Fitting a Helical Minibinder to CheD

How can a small protein cover a patch of greasy side chains while accommodating the exposed backbone groups and positive charges around it? That is the problem posed by this site on CheD, a probable bacterial chemoreceptor glutamine deamidase. Much of the site consists of loops, and a 70-residue binder meets it with its second and third helices. All structures and binding outcomes here come from computer prediction, not from measurement.

The target sequence is: MDRDASHVISVGLGELGISRDPRACLVAHGLGSCVGVCAYDPKLRIGALLHAMLPENTGRAPAQVTRYVDSGIAHMLQELTAQGVAPHRLVIHLTGGAHMLTAPGFKNILNIGARNVEMARTVLQHRGLAVAGADTGGHWGRTVKLFVCNGRVTVRSVGRGEQDLSR

The starting binder is: NRILEKGKEVAKEKILKVLNDSSLSEEEKEDELIIIFPKFYYAMVVKEGIDYAEVMEALNELFKFAVANH

The two are predicted to dock like this:
């Protein structure tokens, strides 16, 4: 177990995890084209991790708001604000959004990773929230961890090792 | 790998159901298809722990299958 955490909170596909437990690590495994959005309030020591799959919630699919980058980020910010977070304090990191498919065809499916990243940046920019660090794109899977005790964010990429985005 | 082959069969069935649904517009078909690939990836890599290279090969096979049947 990493010395910054004694237990893991897994954030699955299309889910949002929030924790105030200083012993916890929020983890999103299996980021291919999906994006991981990490938000941390260093004053209140609250962390949130969104594992979003699709860029835009257009209302055609079931209202699973955290499945989508746009509505998922909005929901994450709403939940954090309800716990007393001021959005301007949030330290935000972004990862995932890989281009996993190589065959030609369905352009919107092929580029879904890039579309997820673009949507995340657009939504955050419109809300006046900066991204403190990012590791996005490429052609490989990722696992992201957010440590609740200090807001540390690490990304492990398949075949490429581990990086600390919060440095 | 038997789990991987079964997963591919299930995903192909889902792909064909979407592509053959005459009640869906082309845009609606793309919306339905787009979720199948990340769900397959996550299920095989994370839940089943299948070798990454094998899953990536299968994922691209599924995409080619969808294109060929469109």
């Amino acid at each position: 177990m990493d010395r910054d955490a004694s237990h893991v909170i897994s954030v699955g596909l299309g889910e949002l995890g929030i924790s105030r437990d200083p012993r916890a690590c929020l983890v999103a495994h299996g980021l291919g084209s999906c994006v991981g959005v990490c938000a941390y309030d260093p004053k209140l020591r609250i962390g949130a991790l969104l594992h979003a799959m699709l860029p835009e919630n257009t209302g055609r699919a079931p209202a699973q708001v955290t499945r989508y980058v746009d509505s998922g980020i909005a929901h994450m910010l709403q939940e954090l604000t309800a716990q007393g977070v001021a959005p301007h304090r949030l330290v935000i990191h972004l990862t995932g959004g890989a281009h996993m498919l190589t065959a030609p065809g369905f352009k919107n499916i092929l580029n879904i990773g890039a579309r997820n990243v673009e949507m995340a940046r657009t939504v955050l920019q419109h809300r006046g929230l900066a991204v403190a660090g990012a590791d996005t794109g490429g052609h490989w899977g990722r696992t992201v961890k957010l440590f609740v005790c200090n807001g540390r964010v690490t990304v492990r990429s398949v075949g490429r090792g581990e990086q600390d985005l919060s440095r | 790998n038997r789990i991987l082959e079964k997963g591919k069969e299930v995903a192909k069935e889902k792909i064909l159901k979407v592509l053959n649904d005459s009640s869906l517009s082309e845009e609606e078909k793309e919306d339905e298809l787009i979720i199948i690939f990340p769900k397959f990836y996550y299920a095989m890599v994370v839940k089943e722990g299948i070798d990454y290279a094998e899953v990536m090969e299968a994922l691209n096979e599924l995409f080619k299958f969808a294109v060929a049947n469109h």

Each step is compared with the parent sequence, the best design up to that point, and its mutations are dropped unless they improve on it. Mutations always belong to the binder, and target residues are marked as CheD's.

Q: What does E30P/L59V do?

A: The pair is predicted to be deleterious. In helix 2, E30 rests against CheD F106, whereas proline makes no lasting contact and may strain the helix. In helix 3, the shorter valine only grazes CheD L101, which L59 packs against. Either change could be responsible.

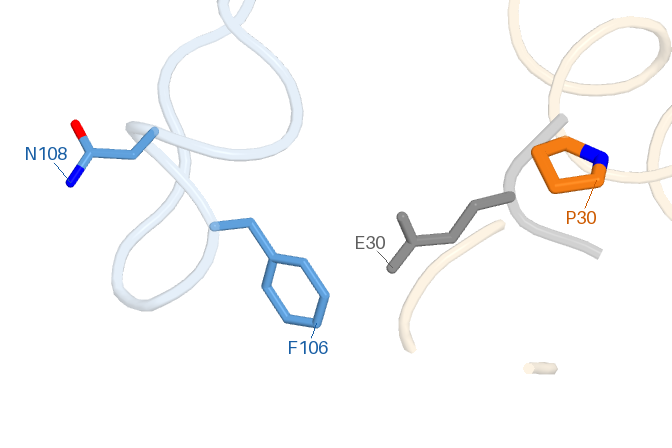
E30P near CheD F106 and N108, with the old side chain gray, the new one orange and target residues blue. Each close-up shows one of several predicted models, with close polar atoms joined by dashes; only those that persist from model to model count as bonds in the text.

Q: How does I35F/F63Y fare?

A: The prediction is deleterious. F35 keeps the isoleucine's contacts with CheD M53, L54 and R67 and adds CheD Y68. Y63 stays among CheD's residues from L101 to L110 and gains a hydrogen bond to the backbone of CheD F106. These added contacts leave the decline unexplained.

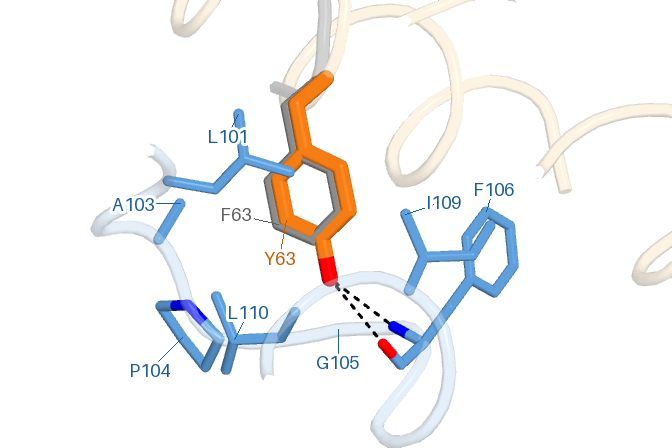
F63Y among CheD L101, F106, I109 and L110.

Q: What about D31A/F37L?

A: Together they are predicted to be strongly deleterious. Alanine cannot keep the salt bridge from D31 to CheD R60. F37 lies against CheD I109, while leucine only brushes that residue and CheD L101. A charge pair and a nonpolar contact weaken at once, so both may contribute.

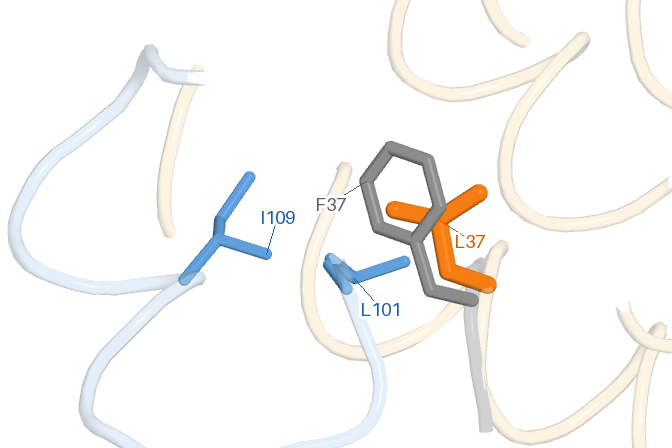
F37L beside CheD L101 and I109.

Q: What comes of Y52E/F63Y?

A: This step is predicted to be neutral. In helix 3, E52 keeps the tyrosine's hydrogen bond to the backbone of CheD G141 but gives up packing against CheD M100 and V158. Y63 again bonds to CheD's backbone. The effects may be small, or they may cancel.

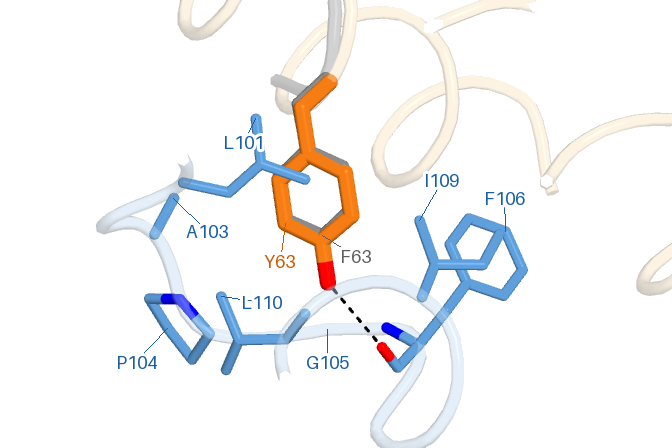
F63Y with CheD A103, G105, F106 and I109.

Q: Where does E28D/I34T leave us?

A: It is predicted to be beneficial, and it becomes the parent sequence. E28 simply lies against CheD R60, but the shorter aspartate forms a salt bridge with it. T34 keeps contact with CheD L54 and I112 while losing CheD I109. The new charge pair is a plausible cause, though neither mutation is tested alone.

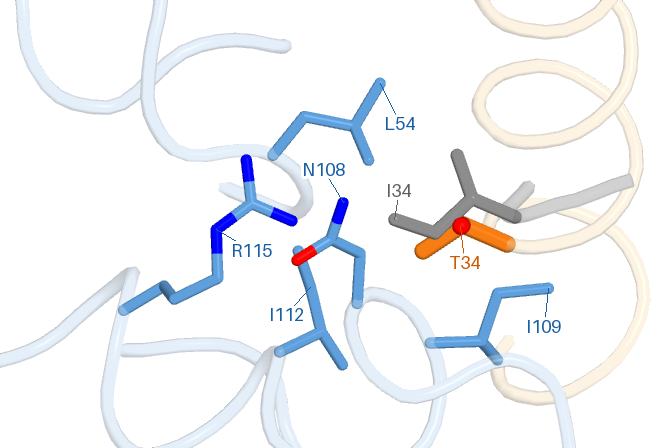
I34T near CheD L54, I109 and I112.

Q: What happens with N60Q?

A: The predicted effect is deleterious. Like asparagine, glutamine touches CheD L101 and hydrogen bonds to CheD T102, and it also reaches the backbone of CheD M100. The contacts show no obvious loss, though a longer, more flexible side chain may cost more to hold in place.

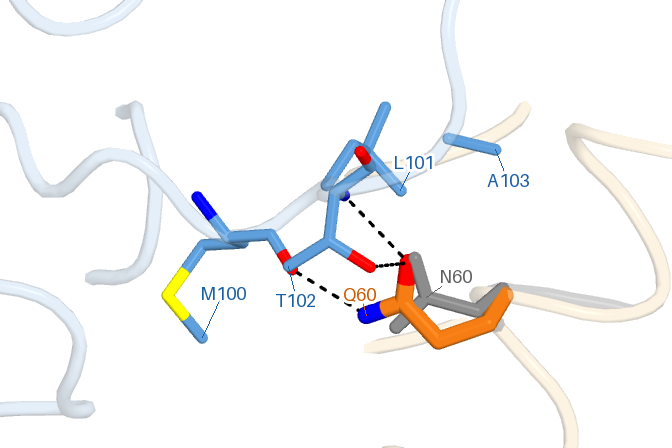
N60Q beside CheD M100, L101 and T102.

Q: And P38H/F63Y?

A: Neutral is the prediction. P38 touches only CheD M53, whereas histidine also reaches CheD L13, S33 and C34 and bonds to the M53 backbone. Y63 bonds to the backbone of CheD G105 and F106 but loses CheD L110. Burying polar groups means stripping away their water, which may offset the new bonds.

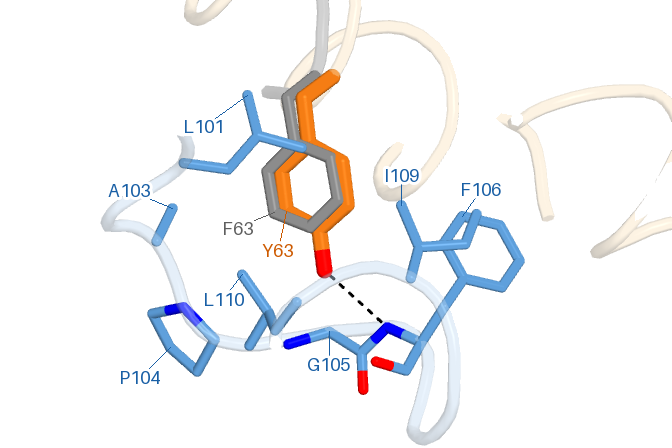
F63Y near CheD L101, G105, F106 and I109.

Q: What does F37L do alone?

A: It is predicted to be deleterious. Leucine again gives up the ring's packing against CheD I109 for glancing contacts, and the binder's I35 loses CheD M53. Nonpolar character alone seems insufficient here without the reach of phenylalanine.

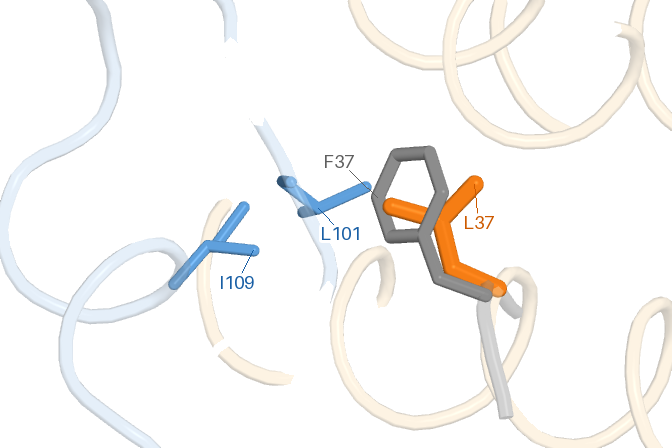
F37L with CheD L101 and I109.

Q: How does L33A turn out?

A: This mutation is predicted to be strongly deleterious. L33 packs against CheD F106 and I109, and alanine holds neither. The binder's F37 and F63 also lose contacts, suggesting that the leucine supports a shared hydrophobic cluster.

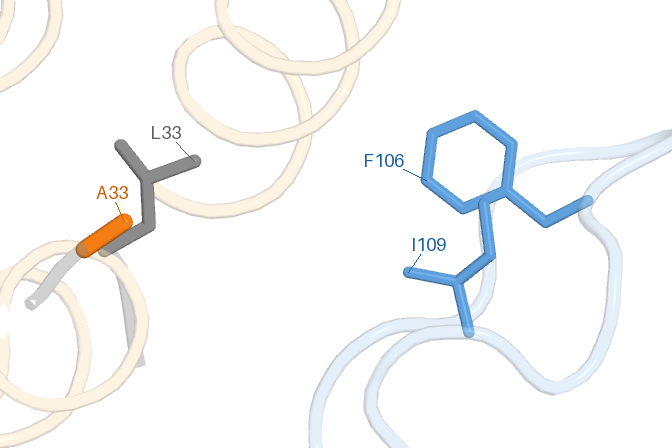
L33A opposite CheD F106 and I109.

Q: What follows from Y41Q?

A: A strongly deleterious effect is predicted. The tyrosine in helix 2 lies against CheD G30 and M100, and glutamine replaces that packing with a hydrogen bond to the G30 backbone. Glycine leaves backbone exposed, and a flat ring probably covers it better than a flexible amide.

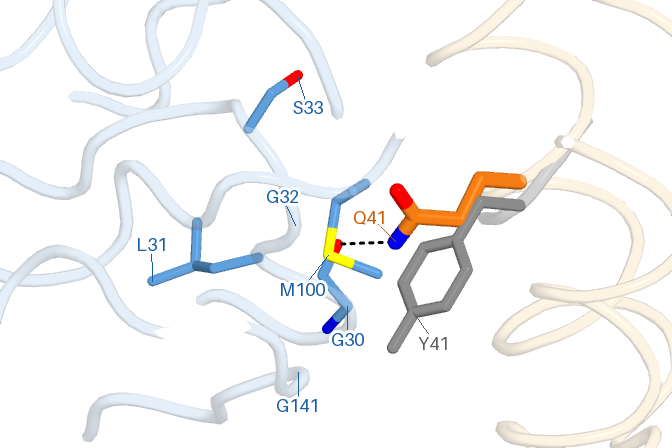
Y41Q near CheD G30, G32 and M100.

Q: What is the effect of K39N?

A: It is predicted to be strongly deleterious. K39 packs against CheD L13 and M53 while sitting near the like charge of CheD R67. Asparagine removes that charge but keeps only the L13 contact. Lysine's long hydrocarbon stem may be worth more than the repulsion costs.

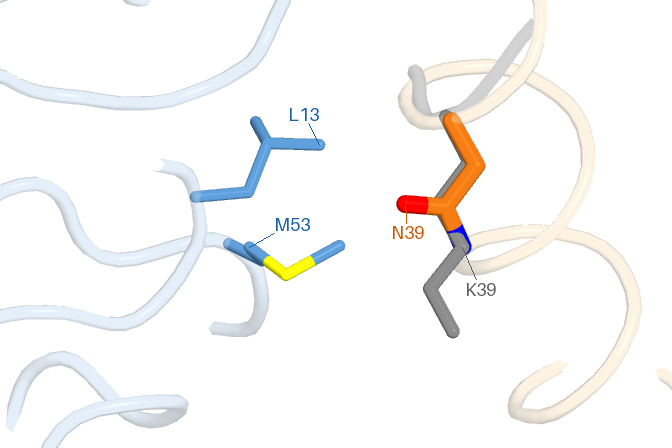
K39N beside CheD L13 and M53.

Q: What about I36V?

A: The mutation is predicted to be beneficial and joins E28D/I34T in the parent sequence. Neither residue at this helix 2 position makes lasting contact with CheD. Nearby, the binder's T34 reaches CheD I109, its P38 shifts from CheD M53 to C34, and its K39 no longer sits close to CheD R67. Removing a methyl group may let the helix settle differently.

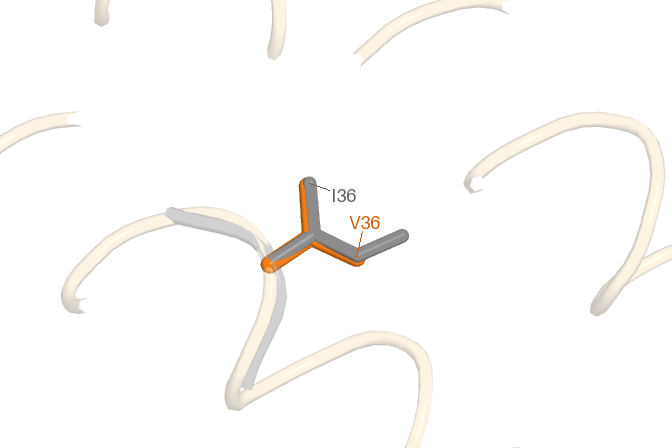
I36V, with no target residue close enough to be drawn.

Q: How does Y42F/N60Y compare?

A: The prediction is strongly deleterious. F42 keeps the tyrosine's contacts with CheD L13 and H29 but loses CheD H51. Y60 forfeits the asparagine's hydrogen bonds to CheD T102 and only skims the loop. Either loss could matter.

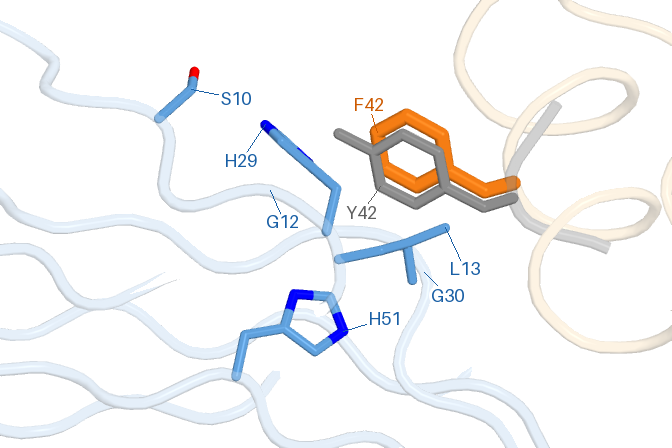
Y42F near CheD L13, H29 and H51.

Q: What does E30R/L59F bring?

A: This pair is predicted to be strongly deleterious. In this parent, E30 hydrogen bonds to CheD N108 and pairs with CheD R115, so arginine trades attraction for likely repulsion. F59 adds CheD M100 to the leucine's contact with CheD L101, but the binder's N60 loses part of its hold on that loop. Charge and bulk are both suspects.

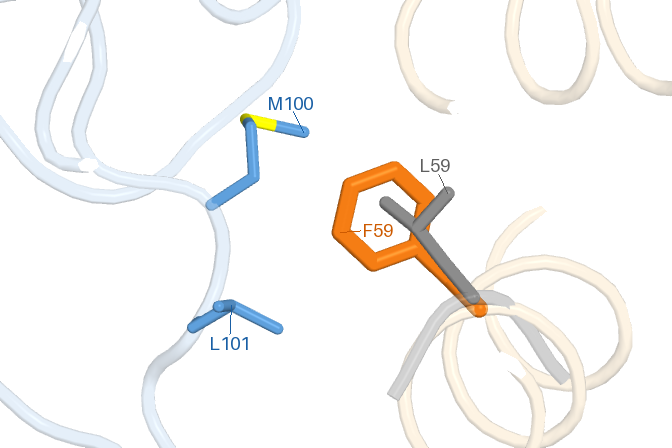
L59F beside CheD M100 and L101.

Q: And F63L?

A: It is predicted to be strongly deleterious. F63 nestles among CheD L101, A103, G105, F106, I109 and L110, and leucine retains only L101. The broad ring probably fills this hollow in a way the smaller, branched side chain cannot.

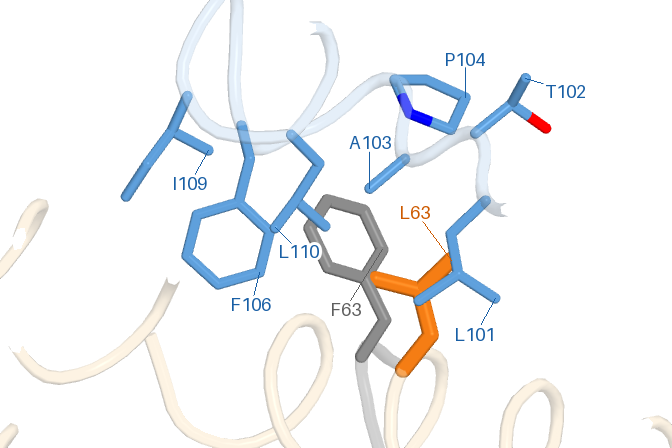
F63L among CheD L101, A103, F106, I109 and L110.

Q: What results from E27N/Y42F?

A: The predicted outcome is strongly deleterious. E27 in helix 2 merely grazes CheD T58, and asparagine has no steady partner. F42 this time keeps CheD L13, H29 and H51, so the contacts explain little. Both steps containing Y42F fare badly, which hints at a role for the hydroxyl without isolating it.

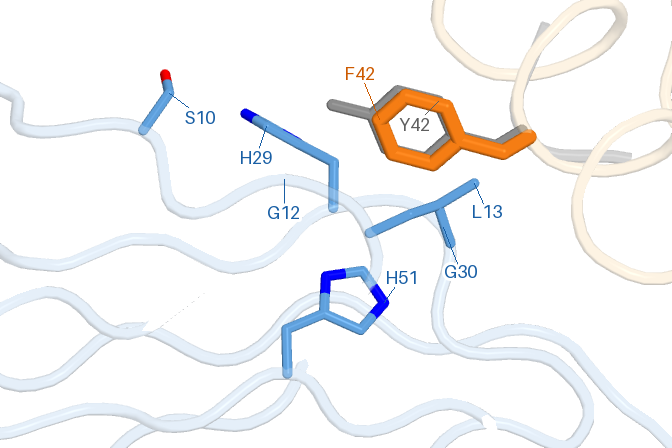
Y42F with CheD G12, L13, H29 and H51.

Q: What does N60Q/F63H do?

A: The combination is predicted to be deleterious. Q60 bonds to the backbone of CheD M100 and T102 but loses the asparagine's other bond to T102. H63 bonds to the backbone of CheD F106 while giving up packing against CheD A103, F106 and I109. N60Q is already unfavorable alone, so histidine's share is uncertain.

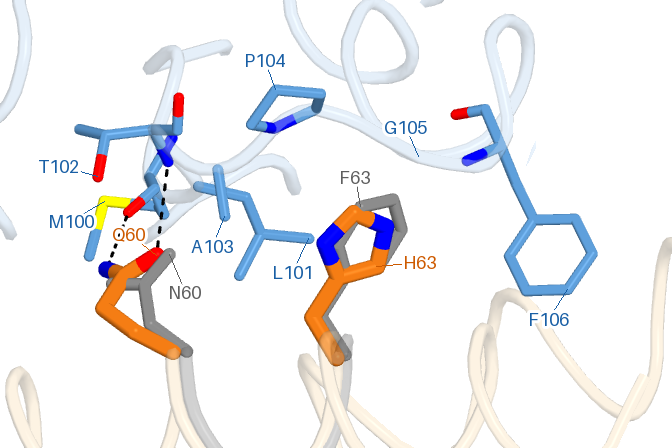
F63H and N60Q along CheD's loop from M100 to F106.

The best design overall carries E28D/I34T/I36V. Together these mutations are predicted to be strongly beneficial relative to the start, and the interface is modelled with confidence.

Its sequence is: NRILEKGKEVAKEKILKVLNDSSLSEEDKEDELTIVFPKFYYAMVVKEGIDYAEVMEALNELFKFAVANH

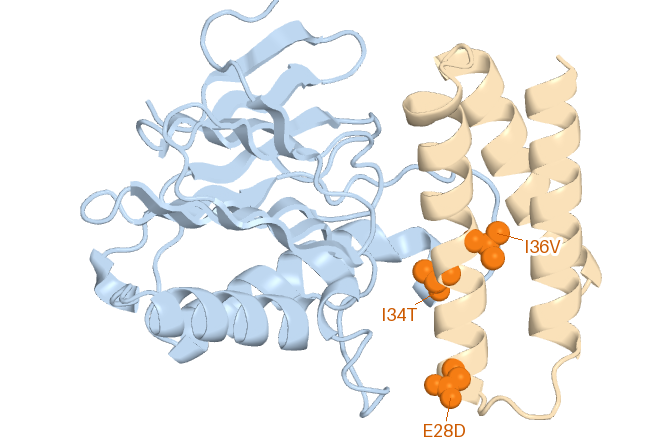
The final complex, with CheD pale blue, the binder pale orange and the side chains that differ from the start as orange spheres.

What, then, does this target want? The predictions favor a hydrophobic cluster of the binder's L33, F37 and F63 around CheD F106 and I109, with leucine at 33 and aromatic rings at 37 and 63. They also favor the binder's Y41 over CheD G30 and M100, the long stem of its K39 against CheD L13, and its compact N60 bonding to CheD T102. Tyrosine is the safer choice at binder position 42.

At the rim, the favored design sets its acidic D28, E30 and E32 against CheD R60, R115 and R67, respectively. It also has the small T34 at the interface and V36 away from it. The predictions argue against shrinking the hydrophobic anchors, trading packing for a lone hydrogen bond and, more tentatively, placing arginine opposite CheD R115. Added contacts alone do not ensure better predicted binding.